# Mutating an antibody Fv against an FeS cluster biogenesis domain-containing protein

The target, an FeS cluster biogenesis domain-containing protein (residues unprefixed): MKLFFSNKAINKLQSLSQLEHICLNDTQYLHISNEQEVDLVLRTNETDFSAYDEVLETHIGQVHVRKSALKFLGHDNRIDFDDFRQVFVLIVDGHVMNDNIYLQKAS

The starting Fv (heavy chain H: and light chain L:, each numbered sequentially): VH: QVQLVQSGAEVKKPGASVKVSCKASGYTFTDFIIHWVRQAPGQGLEWMGRILPRGGYTKYAPRLQDRVTMTRDTSTSTVYMELSSLRSEDTAVYYCARLSQSPEGPEGVWGQGTTVTVSS VL: DVVMTQSPLSLPVTLGQPASISCKSSQSLLKIDDDYYVNWFQQRPGQSPRRLIYKASNRASGVPDRFSGSGSGTDFTLKISRVEAEDVGVYYCMQSSSRPDTFGQGTRLEIK

Co-folded model of the target and the binder:
């Protein structure tokens, strides 16, 4: 499995000071929103990686992945930024799987 | 060789449910999205939704999301599409397809189709 | 939803002549790593669809080189340089850049 960040995604994360200690998590574990579905969270500035089970090597460094977040990933995974809607998107195998990724900065 | 083999034709009454299976072979089942697409008689293709088999992550067409459920069984490399509260306009051929645009899966593979007829 | 509009809907062609099918999206599609995620499919009478083109311009494995795709933004084109008898069928474009995935309404190619 591969994970890639587009230049637009990188630039946006950098502008927010969120291009460090990048993790993939889920809304249920992090207690984000009472959405009906468990969904993907892009969590940055993480200080404690003990909750994360996997590491993906990417062109921008290591990304830590909680086992429960692996369900959102396929073979070719890409995180892009939609400049028009101002949201991060997940593309899996050339299909938009999530058109508004939850973004969280660790405290 | 990548192959998707679907279950046989179904005849249903309005208000019933149908569950179509799609068995995958020739690739790493858990890594690639499976789409469901239907085609009513004499009509074009309609996207119903997709499932990522690794965790069962699904996205459905908004028009159908209240009636469609997609699941998988990783032990048999099989995905399922269940459509409930059937109506006569649900009469169609139902296809599963692997439509990856990554270098590892460029050919795109469709199942043979499953005819579902809804009649009173 | 992104609407994909094909033209023409019916395309009679003389054997050996070129054919061109247009697909236009209702909004500019998201560009991912300089690629547009647009597919073209062929459906022969009584058969399942098969993919011809992915990422707007890449031929799928086993597709003859007389098929080519191009386009950007909202405008995408499938071309057949020399139509053969086996090319009879309905052609669909599909976008997968915006959820939900959407198909064009189809172009029926027939031999004159």

All structures and binding effects here are computed, not measured.

## Variant 1

Does L to Y at position H:52 leave binding intact?

No, it is predicted to impair binding severely. H:L52 rests against target F72, L73 and G74. With tyrosine, the complex cannot be modelled reliably, so crowding by the larger ring is only an inference. The starting design remains the current lead.

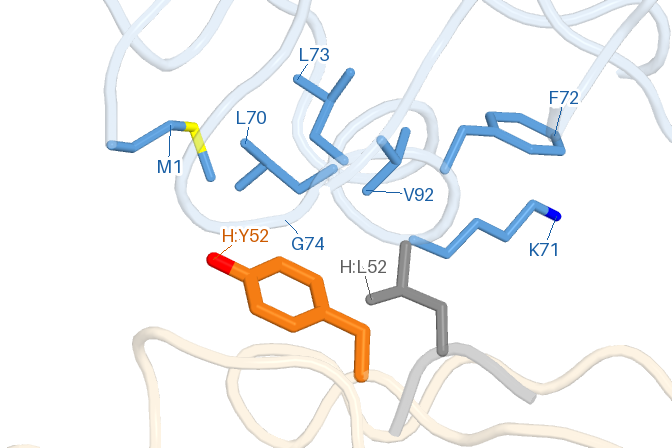
L to Y at H:52, with the old side chain gray, the new one orange and target M1, L70 to G74 and V92 blue. These views use one predicted model apiece and draw its polar contacts as dashes; the text goes by what most predictions agree on, which may be fewer bonds.

## Variant 2

With D to H at position H:31 and F to N at position H:32, is binding tighter or looser?

Far looser, by prediction. Both original residues lie against target H75, and H:D31 also hydrogen bonds to it, backbone to backbone. The variant yields no trustworthy pose, and neither mutation can be blamed individually. Both are dropped.

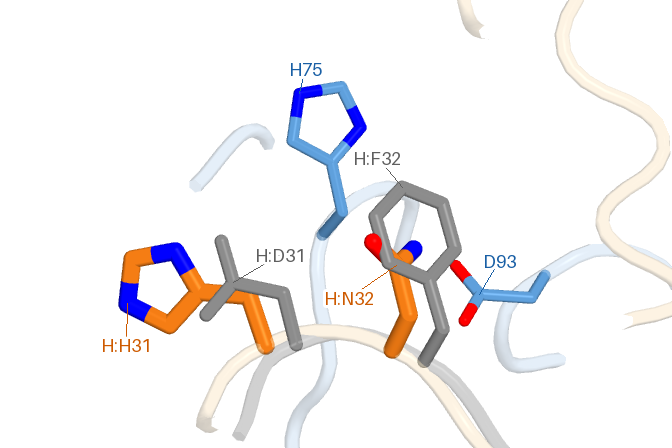
D to H at H:31 and F to N at H:32, beside target H75 and D93.

## Variant 3

Is G to V at position H:105 expected to keep, gain or lose binding?

It is expected to gain. Neither residue touches the target consistently. Elsewhere, H:Y57 gains a hydrogen bond to target N98, while H:E104 stops packing against H75. Valine may help indirectly by making CDR-H3 less flexible. This variant becomes the current lead.

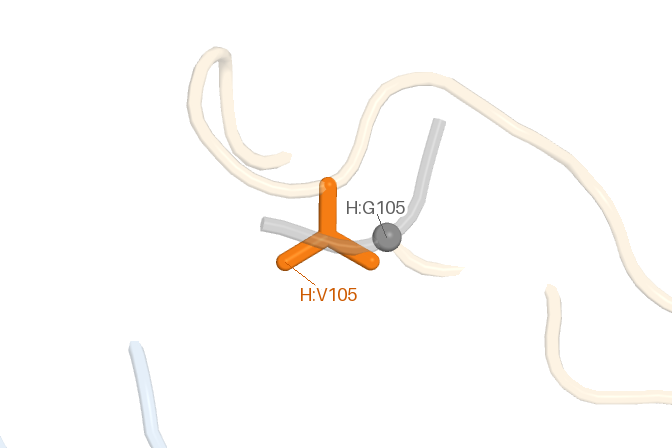
G to V at H:105, with no target residue close enough to draw.

## Variant 4

Does R to L at position L:99 weaken the interaction?

No, the predicted interaction tightens. Arginine forms salt bridges with target E37 and D99, whereas leucine settles against V96. Charged groups pay a price for shedding water, so covering a nonpolar side chain may be worth more here than pairing charges. The mutation is carried forward.

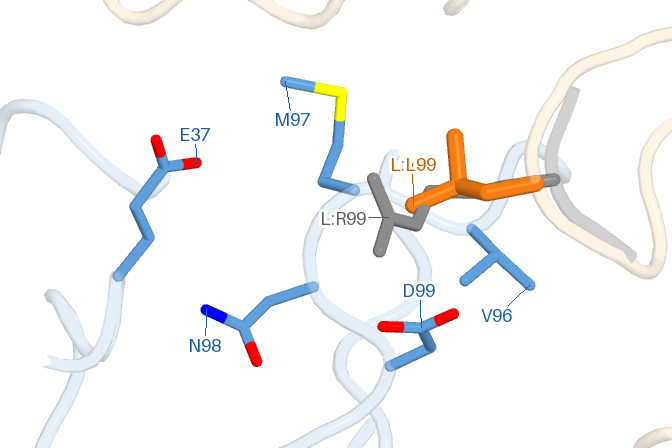
R to L at L:99, near target E37 and V96 to D99.

## Variant 5

Does D to N at position L:35 hurt or help binding?

Neither, according to the prediction. Neither side chain has a lasting contact with the target, which may be why removing the charge matters little. A hydrogen bond appears between H:H35 and target H95 without evident benefit. The current lead stands.

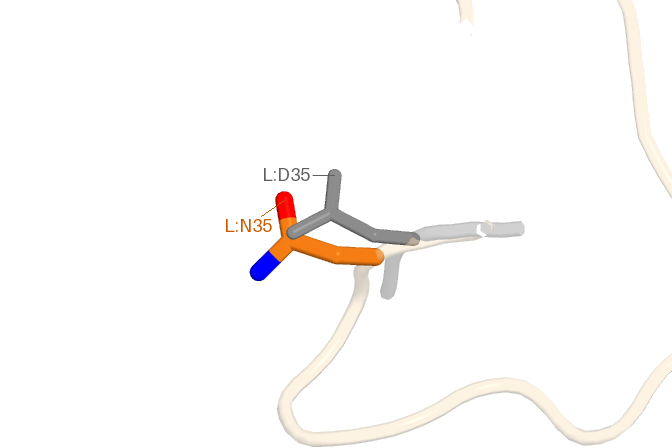
D to N at L:35, with no target residue near enough to show.

## Variant 6

How does S to P at position H:100 fare against the current lead?

It is predicted to fare about equally. Serine sits against target D93, which proline only grazes, and H:H35 again gains a hydrogen bond to target H95. The loop apparently accepts a rigid residue without a hydroxyl here. Serine stays.

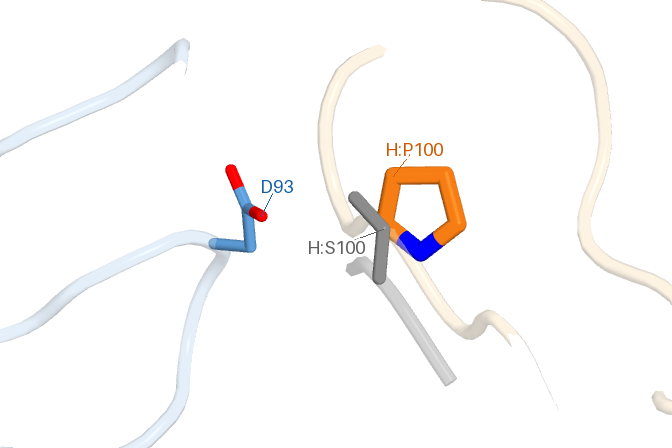
S to P at H:100, beside target D93.

## Variant 7

Does Q to K at position H:101 leave binding intact?

No, predicted binding drops sharply. Glutamine packs against target G94 and hydrogen bonds to its backbone, while its own backbone bonds to that of D93. Lysine holds none of these contacts. The H:L99 bond to target H95 and the H:E104 salt bridge to K2 also vanish, and L:K55 approaches the like-charged target R78. This suggests a wider shift of the interface, and glutamine is retained.

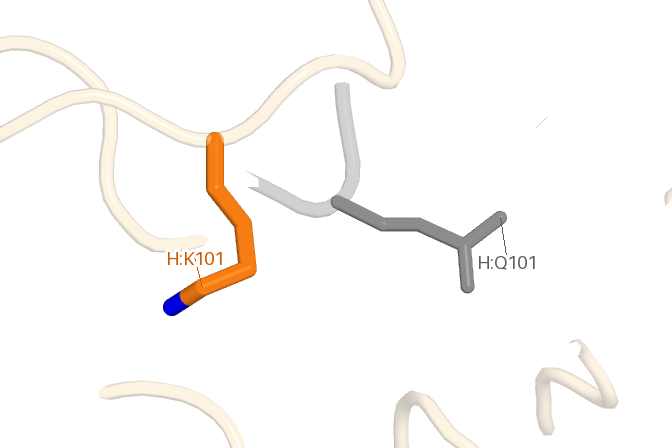
Q to K at H:101, with the old binder overlaid on the new pose and no target residue close enough to draw.

## Variant 8

Does L to H at position H:99 make the Fv bind more tightly or more loosely?

More loosely, in the model. Both residues hydrogen bond to target H95 through their backbone, and H:I33 gains a backbone bond to target D93, so the contacts do not explain the loss. Perhaps the polar ring fits less well within the Fv. Leucine stays.

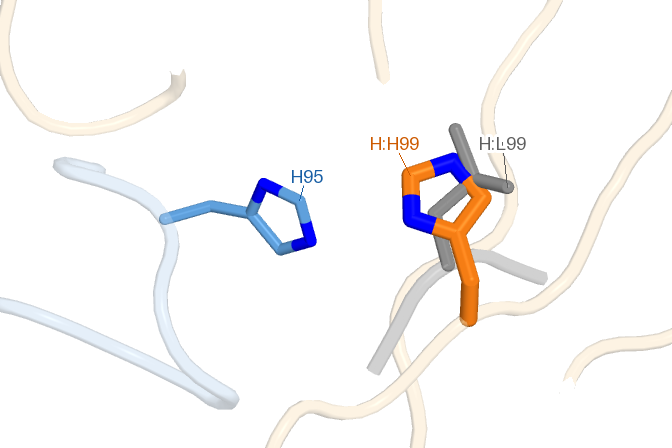
L to H at H:99, next to target H95.

## Variant 9

Should S to K at position H:100, with S to A at position L:96, keep, gain or lose binding?

The pair is expected to lose binding. H:K100 still touches target D93 and adds a salt bridge to D76. L:A96 keeps its contacts with target H95 and V96 but loses serine's hydrogen bond to the G94 backbone. Hydrogen bonds from H:L99 to H95 and from H:Q101 to D93 and G94 also disappear. Either mutation could be responsible, and neither is kept.

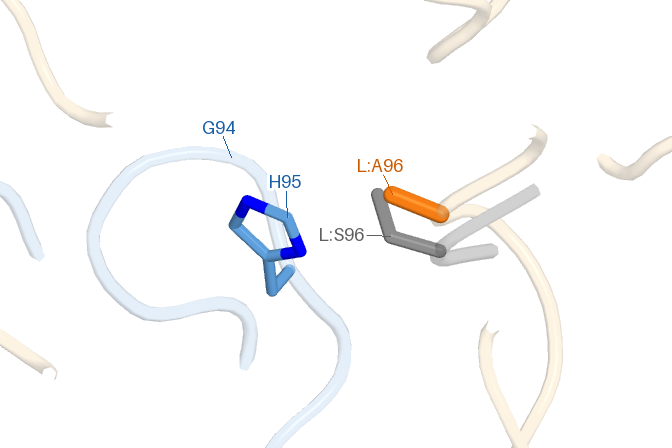
S to A at L:96, beside target G94 and H95.

## Variant 10

Do I to L at position H:33 and G to A at position H:55 weaken the interaction?

No, the computed interaction is essentially unaffected. H:L33 preserves the packing against target V92 and M97, adding contact with H95 and a backbone hydrogen bond to D93. H:A55 leans on target K71, which glycine hardly reaches. These additions bring no net advantage, so the current lead is unchanged.

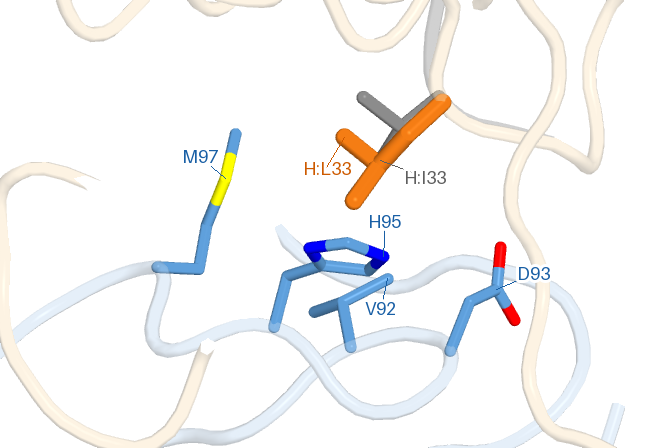
I to L at H:33, among target V92, D93, H95 and M97.

## Variant 11

Does combining I to T at position H:33 with L to Y at position H:52 hurt or help?

It hurts predicted binding greatly. Threonine gives up the nonpolar contacts with target V92 and M97 and merely brushes D93. Tyrosine hydrogen bonds to the backbones of target L73 and G74 but leaves F72. H:R54 also loses its bond to L73, and L:L99 its contact with V96. The new polar contacts seem a poor exchange, though threonine's share is unclear. Both mutations are discarded.

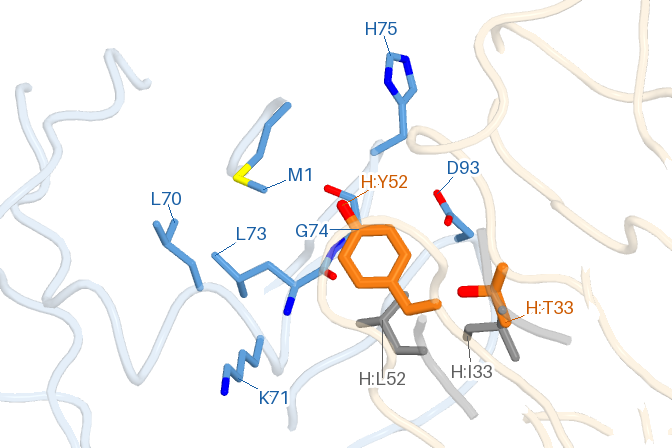
L to Y at H:52 and I to T at H:33, with target residues including L73, G74, H75 and D93.

## Variant 12

How does S to Y at position H:100 compare with the current lead?

Its modelled binding is about equal. Tyrosine extends beyond target D93 to H75 and D76, and H:I33 and H:H35 gain hydrogen bonds. H:L99 and H:Q101 lose the same bonds as in variant 9, so those losses need not be decisive. Gains and losses may cancel here, and serine remains.

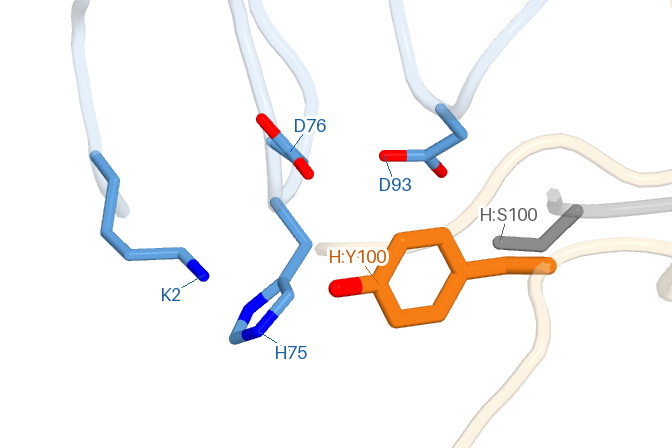
S to Y at H:100, near target K2, H75, D76 and D93.

## Variant 13

Do L to F at position H:52 and L to S at position L:30 leave binding intact?

No, they are predicted to impair it badly. H:F52 retains leucine's contacts and also reaches target K71, V92 and M97. At L:30, packing against target D82 becomes a hydrogen bond. Although the heavy chain gains hydrogen bonds, L:S96 loses its hold on target G94, H95 and V96. The ring may push the target away from CDR-L3, but the mutations are not tested separately. Neither is adopted.

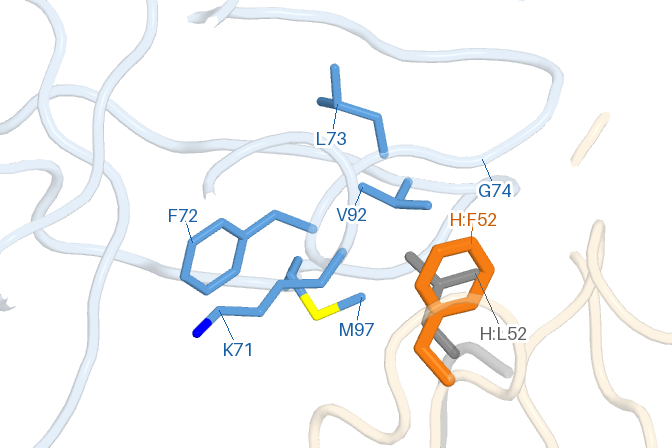
L to F at H:52, among target K71 to G74, V92 and M97.

## Variant 14

With L to Y at position H:52 alone, now made in the current lead, is binding tighter or looser?

Much looser, the prediction says. Tyrosine keeps the contacts with target F72, L73 and G74, adds K71 and M97, and hydrogen bonds to the L73 and G74 backbones. Meanwhile, L:K55 comes close to target R78, another positive charge. The local contacts do not explain the loss, but a bulky ring disturbing how the Fv sits would fit every variant at this position. Leucine is retained.

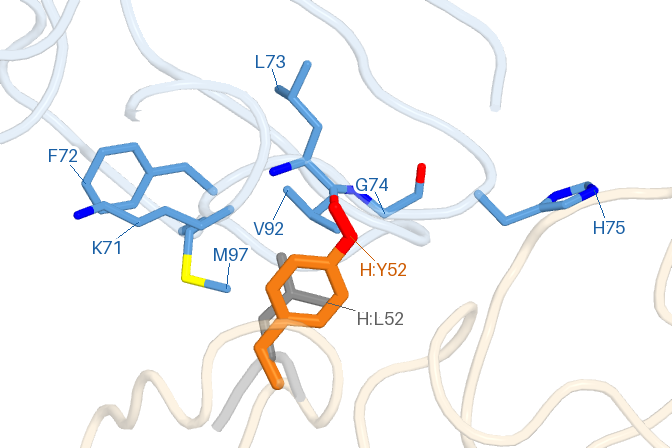
L to Y at H:52, with target K71 to H75, V92 and M97.

## Variant 15

Is I to S at position L:32 likely to keep, gain or lose binding?

A gain is predicted. Isoleucine lies against target I91, whereas serine uses its backbone to hydrogen bond to target D80, and neighboring L:K31 takes over the I91 contact. A small polar residue may let CDR-L1 settle better beside this charged patch. The mutation joins the current lead.

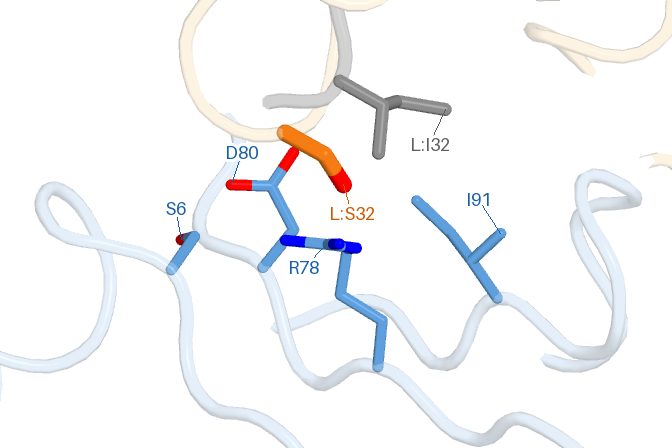
I to S at L:32, near target S6, R78, D80 and I91.

## Variant 16

Does I to Y at position H:33 weaken the interaction?

Yes, the modelled interaction weakens. Both side chains touch target V92 and M97. With tyrosine, however, H:R50 no longer rests against target H95, although H:S100 gains a hydrogen bond to D93. The ring may crowd a site better suited to an aliphatic residue. Isoleucine stays.

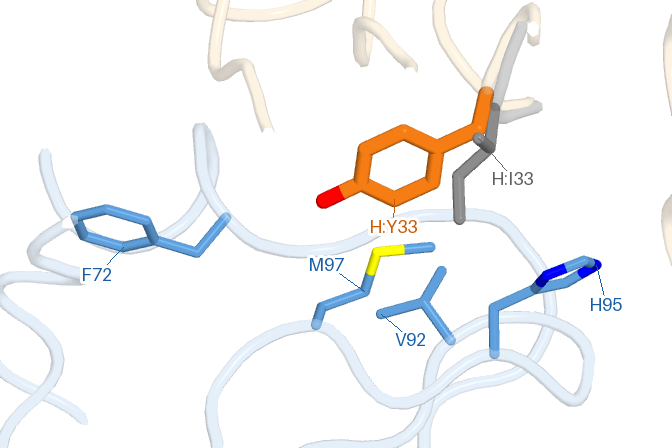
I to Y at H:33, among target F72, V92, H95 and M97.

## Variant 17

Do H to Q at position H:35 and D to T at position L:101 hurt or help?

Together they are predicted to help. Beforehand, H:H35 packs against target H95 while L:D101 hydrogen bonds to it. Afterward, H:Q35 supplies the hydrogen bond and L:T101 has no persistent target contact. L:K31 also trades its contact with target I91 for a backbone bond to K8. A neutral amide may suit H95 better than a carboxylate does, but neither mutation can be credited alone. Both are kept.

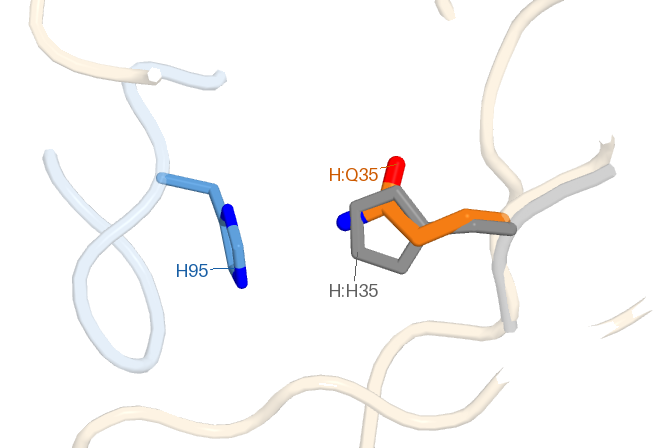
H to Q at H:35, beside target H95.

## The resulting design

Variant 17 is the best overall, with predicted binding far better than the start. It carries H to Q at H:35, G to V at H:105, I to S at L:32, R to L at L:99 and D to T at L:101.

Its sequence: VH: QVQLVQSGAEVKKPGASVKVSCKASGYTFTDFIIQWVRQAPGQGLEWMGRILPRGGYTKYAPRLQDRVTMTRDTSTSTVYMELSSLRSEDTAVYYCARLSQSPEVPEGVWGQGTTVTVSS VL: DVVMTQSPLSLPVTLGQPASISCKSSQSLLKSDDDYYVNWFQQRPGQSPRRLIYKASNRASGVPDRFSGSGSGTDFTLKISRVEAEDVGVYYCMQSSSLPTTFGQGTRLEIK

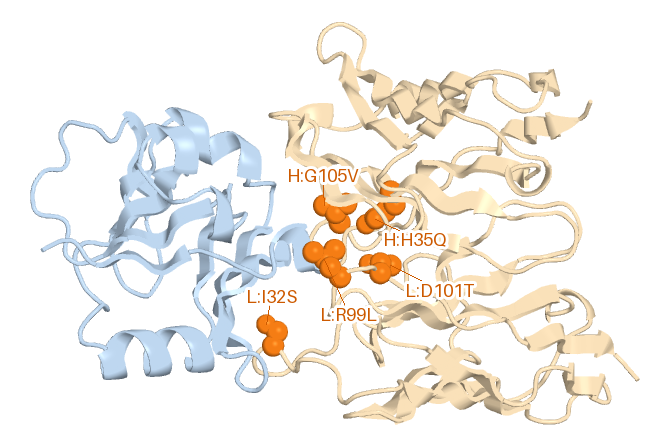
The whole final complex, with the target pale blue, the binder pale orange and side chains that differ from the start as orange spheres.

## What this target wants from a binder

The modelled interface centers on target V92 to M97. Here the predictions favor aliphatic side chains: isoleucine or perhaps leucine at H:33 against V92 and M97, leucine at L:99 against V96, and leucine at H:99. They also favor neutral hydrogen bonding partners, namely H:Q101 at G94, H:Q35 at H95 when combined with L:T101, and possibly L:S96.

Against target F72 to G74, the predictions favor leucine at H:52. Near target R78 and D80 they prefer a small polar serine at L:32, and away from direct contact, valine over glycine at H:105. Position H:100 is more permissive, accepting serine, proline or tyrosine.

The predictions argue against aromatic rings at H:52, tyrosine at H:33, histidine at H:99, lysine at H:101, and the pairing of H:H31 with H:N32 beside target H75. Extra contacts alone are a poor guide, since several variants add them while predicted binding stays level or falls.